# A nanobody against a helical face of a bacterial YdhG-like protein

The surface covered by the nanobody, on a bacterial YdhG-like domain-containing protein, consisted mainly of the C-terminal helix, a shorter neighbouring helix and an adjoining loop. Nonpolar side chains occupied its middle, with charged ones around the rim.

Target sequence: MNPSQDKIESIDAYISQFPLDIQLILKKLRKVIKEAAPESSEKISYQMPTFVLNGNLVHFAAQKKHIGFYPTPSAIIAFEEALKDYKTSKGAIQFPFDKPIPYELVREIVLFRVAENKLK

Starting nanobody (VHH) sequence: QVQLQESGGGLVQAGGSLRLSCAASGNIFRILLTGWYRQAPGKEREFVAGILKGGRTFYADSVKGRFTISRDNAKNTVYLQMNSLKPEDTAVYYCAVLASLSENDSYYKLYWGQGTQVTVSS

Co-folded model of the target and the binder:
Amino acid sequence: MNPSQDKIESIDAYISQFPLDIQLILKKLRKVIKEAAPESSEKISYQMPTFVLNGNLVHFAAQKKHIGFYPTPSAIIAFEEALKDYKTSKGAIQFPFDKPIPYELVREIVLFRVAENKLK
Amino acid sequence: QVQLQESGGGLVQAGGSLRLSCAASGNIFRILLTGWYRQAPGKEREFVAGILKGGRTFYADSVKGRFTISRDNAKNTVYLQMNSLKPEDTAVYYCAVLASLSENDSYYKLYWGQGTQVTVSS
Repeated sequence: MNPSQDKIESIDAYISQFPLDIQLILKKLRKVIKEAAPESSEKISYQMPTFVLNGNLVHFAAQKKHIGFYPTPSAIIAFEEALKDYKTSKGAIQFPFDKPIPYELVREIVLFRVAENKLK
Repeated sequence: QVQLQESGGGLVQAGGSLRLSCAASGNIFRILLTGWYRQAPGKEREFVAGILKGGRTFYADSVKGRFTISRDNAKNTVYLQMNSLKPEDTAVYYCAVLASLSENDSYYKLYWGQGTQVTVSS
């Protein structure tokens, strides 16, 4: 409950706060998500980039040494085999910066989430 | 217009097998994902299995090791092989296709079949 005076309110503003090499990664991640979910809208939720399509779709955040990708627990269960070489928790996946970001896997997970949210 | 034709449902004893088919036809540019979903009476529709355009398959925990999704691209048909069926697999099974209708279509639409009943008796 931090009453921020200069709250980050857009994905553009979120991305601009990072070094240029991280900005390129985040911009590509955003583009891949938007291509997989073209109907989605963007907002900031939990101080993270958030995509919305019939509710929250996915979130991401840049951490010190990785991307945190938050596609919900159902996606992590469904993609368990593809995610076996990544650190995961109940609703989060870590994509280390020192390895290629698996953009095609991100696209596939987002398509799953699109189908899941269109069910509702 | 996209049409999904499901087949293969029916009544089967526990431990038995069924193979569901979902044939897609109509004016489809690209199928991005085909999935099977199911709904038991009084419950929400739930994901069962899916196959992506690139061939990656994925499954709900409750069916892993028992169900296999596969695809015949020549027929635009996706199959769900259901083995070791249990009474709790009883549900209406729906095929769903996430697709675009043209190269320039910026919307992916989710198309549904009418459902096929699977009943597993003990």

All structures and changes in binding described here were computational predictions, not experimental observations. A script chose the mutations and applied them to the best design so far, termed the incumbent, against which each candidate was compared. Residues were numbered sequentially along each chain, without an antibody numbering scheme.

## CDR2 on the helices and CDR3 at the loop

Candidate 1 carried F58V + Y108L. In CDR2, F58 had rested on target A78, F79 and F112. In CDR3, Y108 had lain against target A36, P38 and L111, with a hydrogen bond to the E35 backbone and a backbone hydrogen bond to K118. Predicted binding was stronger, and this candidate became the incumbent.

V58 retained target A78 and F79 but not F112. L108 kept only the P38 contact and K118 bond, while adding a backbone hydrogen bond to target E39. A smaller side chain may have let CDR3 settle against the loop, although neither mutation was tested alone.

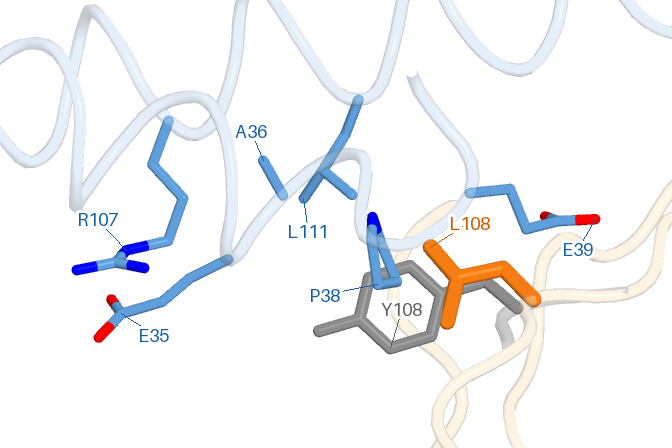
Y108L near target E35, A36, P38, E39 and L111, with the old side chain in gray, the new one in orange and target residues in blue. Here and below, any dashes link polar atoms that lie close in one sampled model; only those that persist from model to model count as bonds in the text.

Candidate 2, L52G, removed a CDR2 side chain that had touched target F79, E108 and L111. It scored far below the incumbent. The nanobody adopted a different pose, in which G52 merely grazed target I77 and E80. Leucine had spanned both helices and probably helped to hold the binder in register.

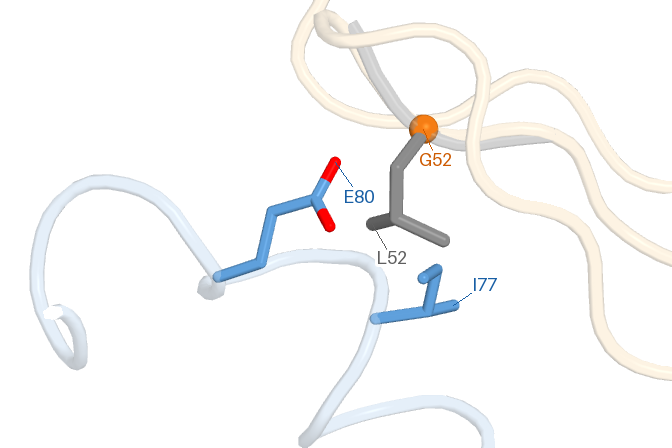
L52G near target I77 and E80, with the old binder superposed on the new pose.

Candidate 3 combined R56I + L108I. Binder R56 had lain against target F79, A82 and E108, forming a salt bridge with the glutamate, while L108 had touched target P38 and made backbone bonds to E39 and K118. The pair was predicted to be strongly deleterious. I56 kept F79 and E108 but lost A82 and the salt bridge, and I108 lost the E39 bond, although binder V58 gained target F112. Either lost polar interaction could have contributed.

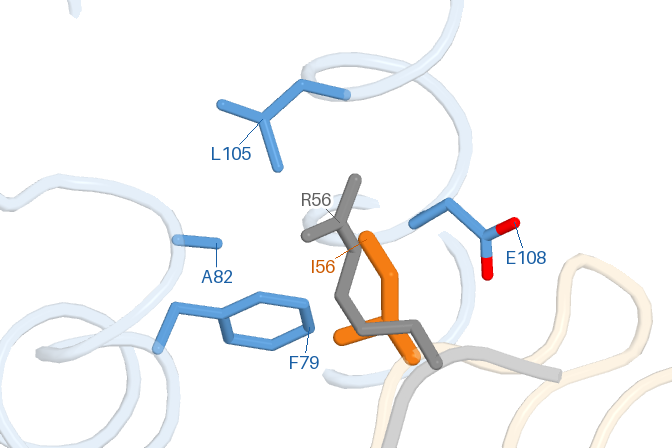
R56I beside target F79, A82, L105 and E108.

In candidate 4, N104S + L108G changed a CDR3 asparagine with no consistent target partner and the leucine lying on target P38. Predicted binding was much weaker. The complex could not be modelled reliably, so new contacts were unknown. Glycine may have both removed packing and loosened CDR3, but its effect was not separated from that of N104S.

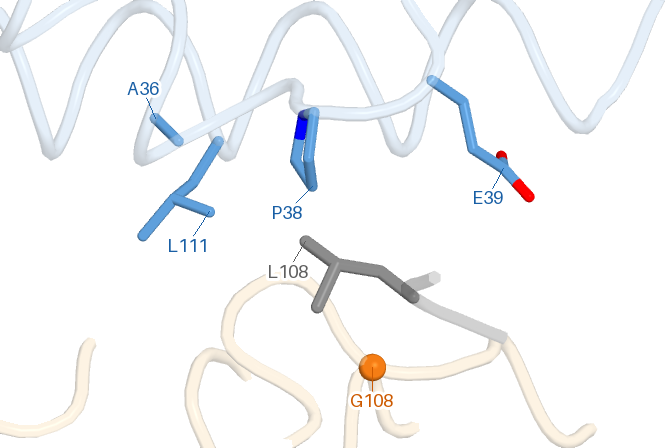
L108G with target A36, P38, E39 and L111.

Candidate 5, R56M + L108N, replaced the arginine paired with target E108 and the leucine against target P38. It scored well below the incumbent, and its placement on the target was uncertain. Methionine can mimic the aliphatic stem of arginine but cannot form a salt bridge, which offered one possible explanation.

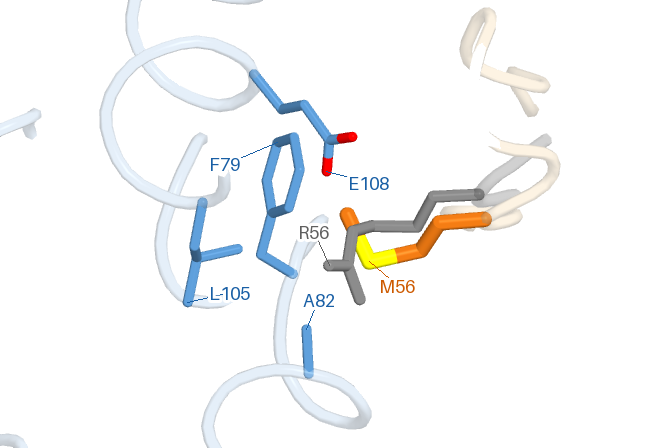
R56M with target F79, A82, L105 and E108.

## CDR3 between the loop and the C-terminal helix

Candidate 6 introduced L98Y + L108M. Binder L98 had sat against target L111, V114 and K118 on the helix, and L108 against P38 in the loop. These mutations were predicted to weaken binding greatly, and no dependable binding mode emerged. A rigid tyrosine ring may have fitted poorly against the helix, though the methionine could also have been responsible.

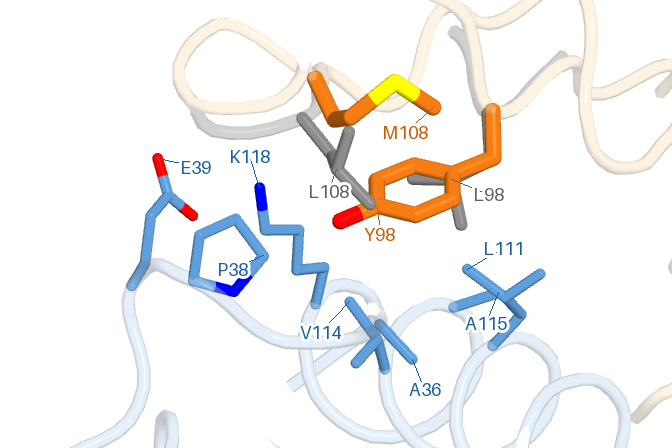
L98Y + L108M among target P38, E39, L111, V114 and K118.

Candidate 7 carried only L108V, shortening the residue that touched target P38 and bonded through its backbone to E39 and K118. It scored below the incumbent. V108 retained just the K118 bond, while binder L33 gained contact with target F112. Valine, short and branched close to the main chain, apparently could neither reach the proline nor support the same backbone geometry.

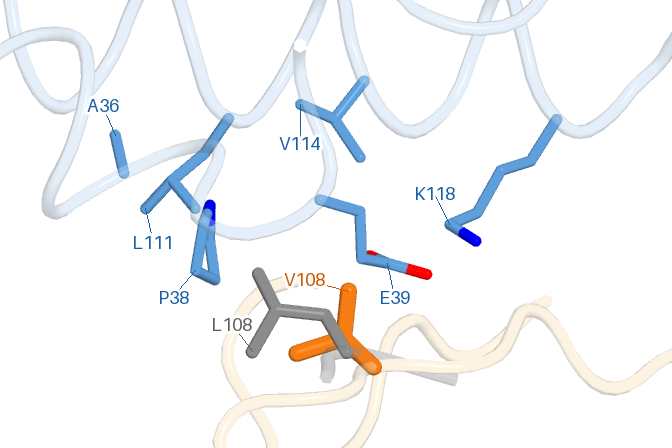
L108V near target P38, E39 and K118.

In candidate 8, L98E placed an acid where leucine had met target L111, V114 and K118. The mutation was predicted to be highly deleterious, and the model gave no trustworthy arrangement of the complex. Despite the nearby lysine, stripping water from a carboxylate against this largely nonpolar patch was probably costly.

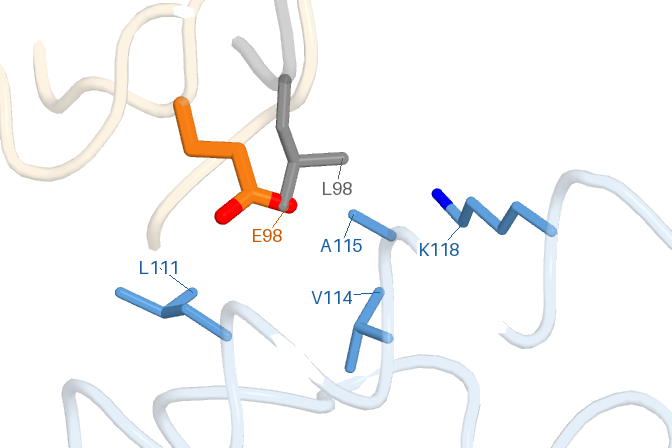
L98E facing target L111, V114, A115 and K118.

Candidate 9 carried Y59I + Y107R. Binder Y59 had only brushed target I77 and A78, and Y107 had leaned on target E39. Predicted binding was essentially unchanged, and the incumbent was retained. Both new residues reproduced the old contacts, with no salt bridge from the arginine to E39, and binder L98 lost target K118. These two positions appeared tolerant of substitution.

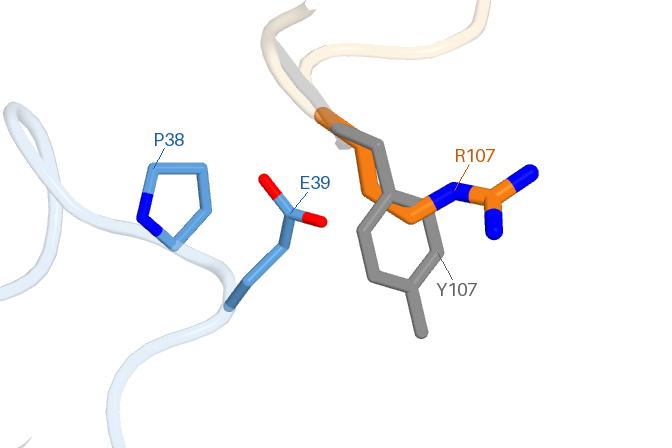
Y107R beside target P38 and E39.

Candidate 10, S106F + L108S, altered a serine in marginal contact with target P38 and E39, together with the leucine on P38. Predicted binding was weaker. F106 remained marginal despite its size, S108 kept only the backbone bond to target K118, and binder D61 lost target I77. The losses at binder position 108 resembled those with valine, suggesting that serine was also too short.

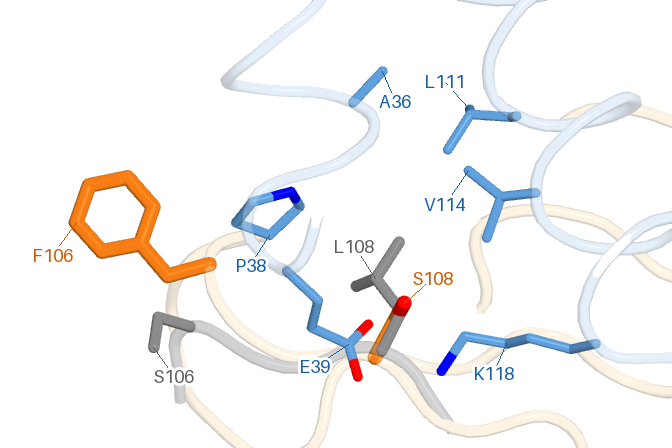
S106F + L108S near target A36, P38, E39 and K118.

Candidate 11, L108Q, exchanged the leucine on target P38 for a longer, polar residue. This was predicted to strengthen binding, and the candidate became the incumbent. Q108 preserved the P38 contact and the backbone bonds to target E39 and K118, and added a hydrogen bond to the backbone of target A36. Glutamine likely suited the site because its methylene groups could pack while its amide reached a backbone carbonyl.

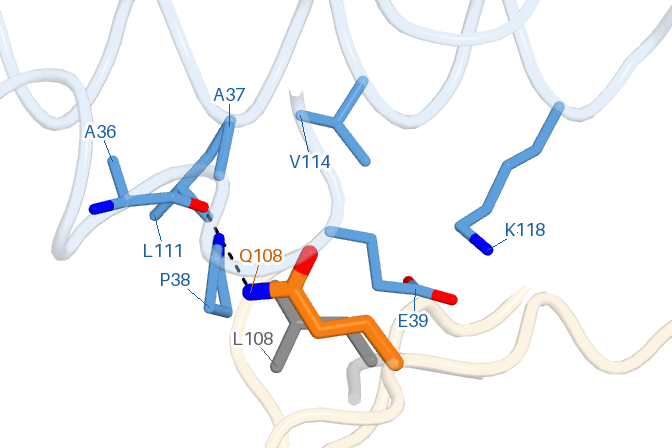
L108Q with target A36, A37, P38, E39 and K118.

Candidate 12 applied L98E to the new incumbent, in which L98 had contacted target V114. It scored far lower than that design. E98 lay against target L111 and V114, and binder Q108 lost its backbone bonds to target E39 and K118. A charge on this hydrophobic patch thus seemed to disturb other parts of CDR3 as well.

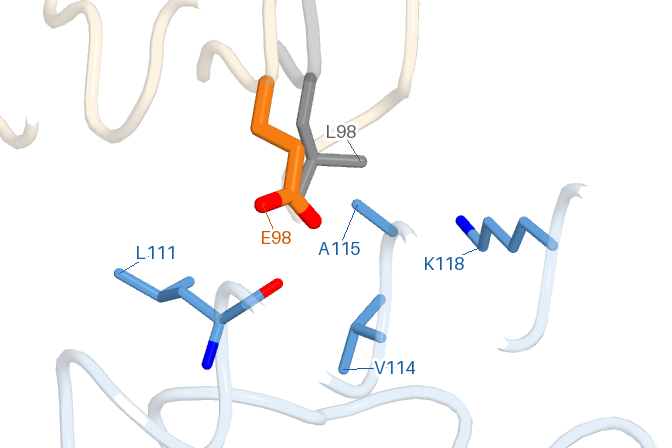
L98E alongside target L111, V114, A115 and K118.

## Contacts along the helical face

In candidate 13, L52P replaced the leucine resting on target F79 and E108. Predicted binding was much weaker. P52 touched the same two residues, so the contacts did not explain the result. Proline restricts the backbone and lacks an amide hydrogen, and it may have strained CDR2.

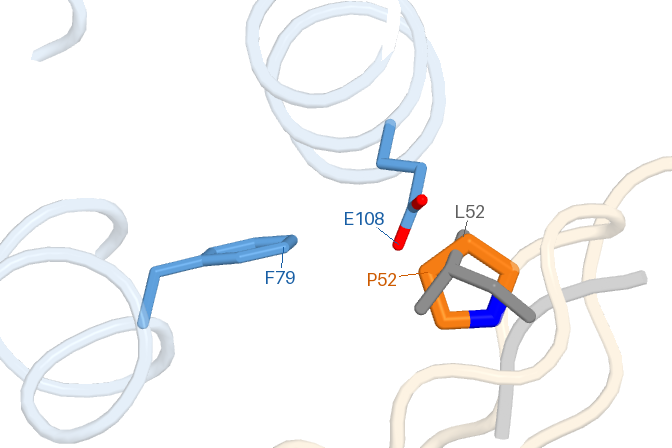
L52P against target F79 and E108.

Candidate 14, L52N + L110I, changed that same leucine and a CDR3 leucine that had lain along target K118. The combination was predicted to be severely deleterious, and the nanobody could not be placed with confidence. A polar amide was plausibly a poor partner for target F79, but a contribution from L110I could not be excluded.

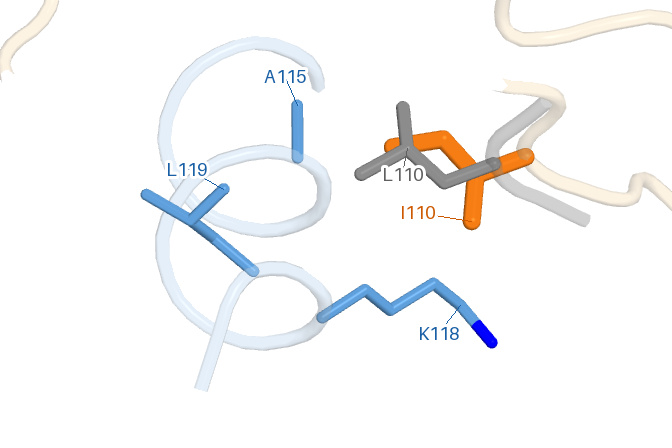
L110I near target A115, K118 and L119, with the variant superposed on the earlier design's pose.

Candidate 15 carried L33Y + L110N. In CDR1, L33 had made only glancing contact with target L111, F112 and A115, while binder L110 had touched target K118. The candidate scored below the incumbent. Y33 packed against target F112 and A115, N110 against K118 and L119, and binder V58 gained F112, but Q108 lost its backbone bond to target E39. That loss, or the polarity of N110, may have outweighed the added packing.

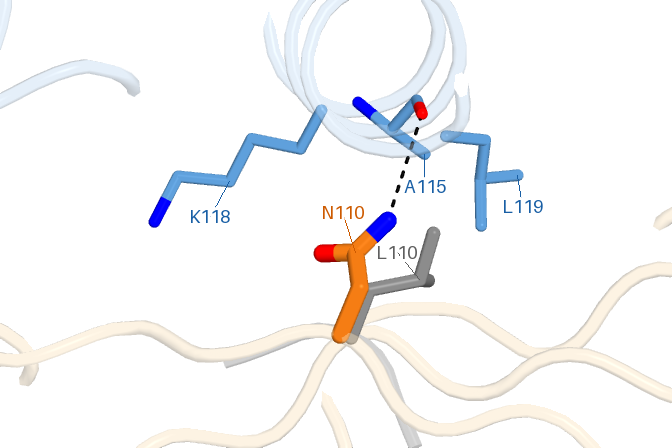
L110N beside target A115, K118 and L119.

## The charged rim and the nonpolar centre

Candidate 16 combined K53D + Y107R. Binder K53 in CDR2 had lacked a stable target contact, and Y107 had rested on target E39. The pair was predicted to be beneficial and was carried forward as the incumbent.

D53 formed a salt bridge with target R107, despite lying near the like charge of target E104. The binder's own R107 stayed against target E39, and binder L52 and L98 both gained target L111. Because Y107R had been part of a neutral pair in candidate 9, the charge reversal at position 53 was the likelier cause, although no candidate isolated it.

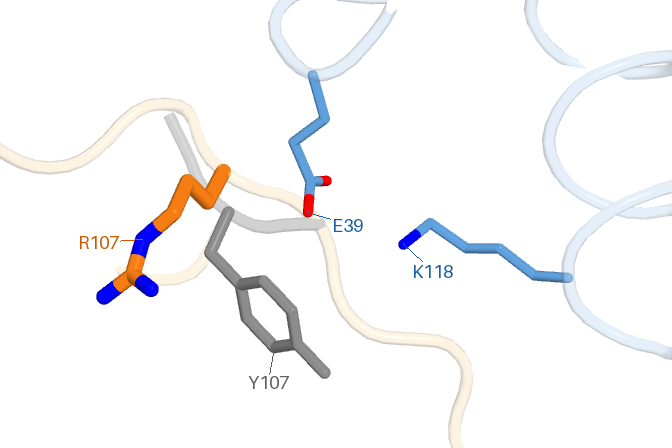
Y107R with target E39 and K118.

In candidate 17, G54S + Q108E changed a CDR2 glycine with no persistent target contact and the glutamine bonded to the target A36 backbone. The result was predicted to be neutral, and the incumbent stayed. S54 gained a hydrogen bond to target E108. The binder's E108 kept target P38 and both backbone bonds, but lost the A36 bond and sat near the negative charge of target E39. A gain in CDR2 may have offset a loss in CDR3.

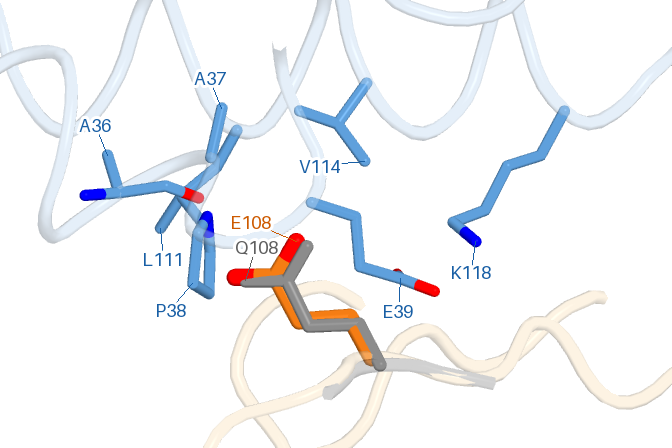
Q108E near target A36, P38, E39 and K118.

Candidate 18 carried V58I + L98M. Binder V58 had touched target A78 and F79, and L98 had touched target L111, V114 and K118. It scored about level with the incumbent and was not adopted. I58 additionally reached target F112, while M98 exchanged K118 for A115. Both sites seemed to accept a similar nonpolar side chain without clear benefit.

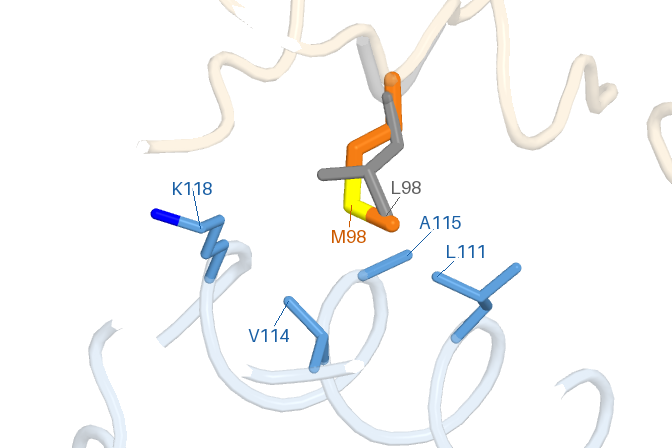
L98M against target L111, V114, A115 and K118.

## The interface as a whole

The best design overall was candidate 16, which differed from the starting nanobody by K53D + F58V + Y107R + Y108Q. It scored far above the start, and its interface was modelled with confidence.

Final sequence: QVQLQESGGGLVQAGGSLRLSCAASGNIFRILLTGWYRQAPGKEREFVAGILDGGRTVYADSVKGRFTISRDNAKNTVYLQMNSLKPEDTAVYYCAVLASLSENDSRQKLYWGQGTQVTVSS

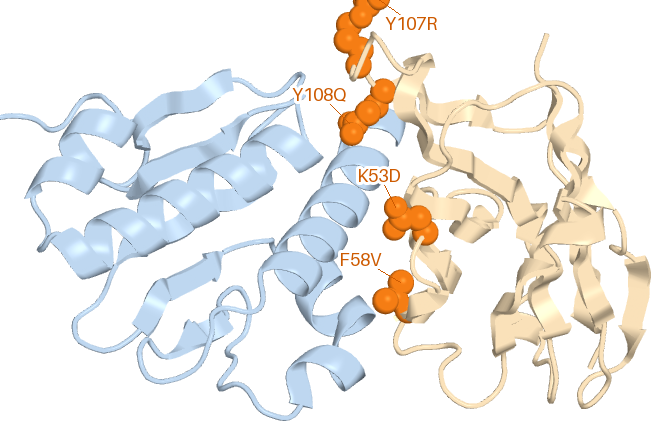
The final complex, with the target in pale blue, the binder in pale orange and the side chains that differ from the start as orange spheres.

The predictions favored a nonpolar centre built on binder L52, over target F79 and L111, and on leucine or methionine at binder position 98, over target L111 and V114. Valine or isoleucine served at position 58. Binder L32, Y37, F47 and L110 completed the packing, though none was varied alone.

At the rim, the predictions favored matched polar groups: binder R56 opposite target E108 and, probably, an acid at binder position 53 opposite target R107. Glutamine was preferred at binder position 108, where it could cover target P38, reach the A36 backbone and maintain the backbone bonds to E39 and K118.

The clearest changes to avoid were glycine or proline at binder position 52, glutamate at 98 and valine at 108. Paired mutations also argued, less directly, against replacing R56 or L110 and against other short residues at 108. Every candidate seen to lose the backbone bond to target E39 scored below its incumbent, even when it gained packing elsewhere.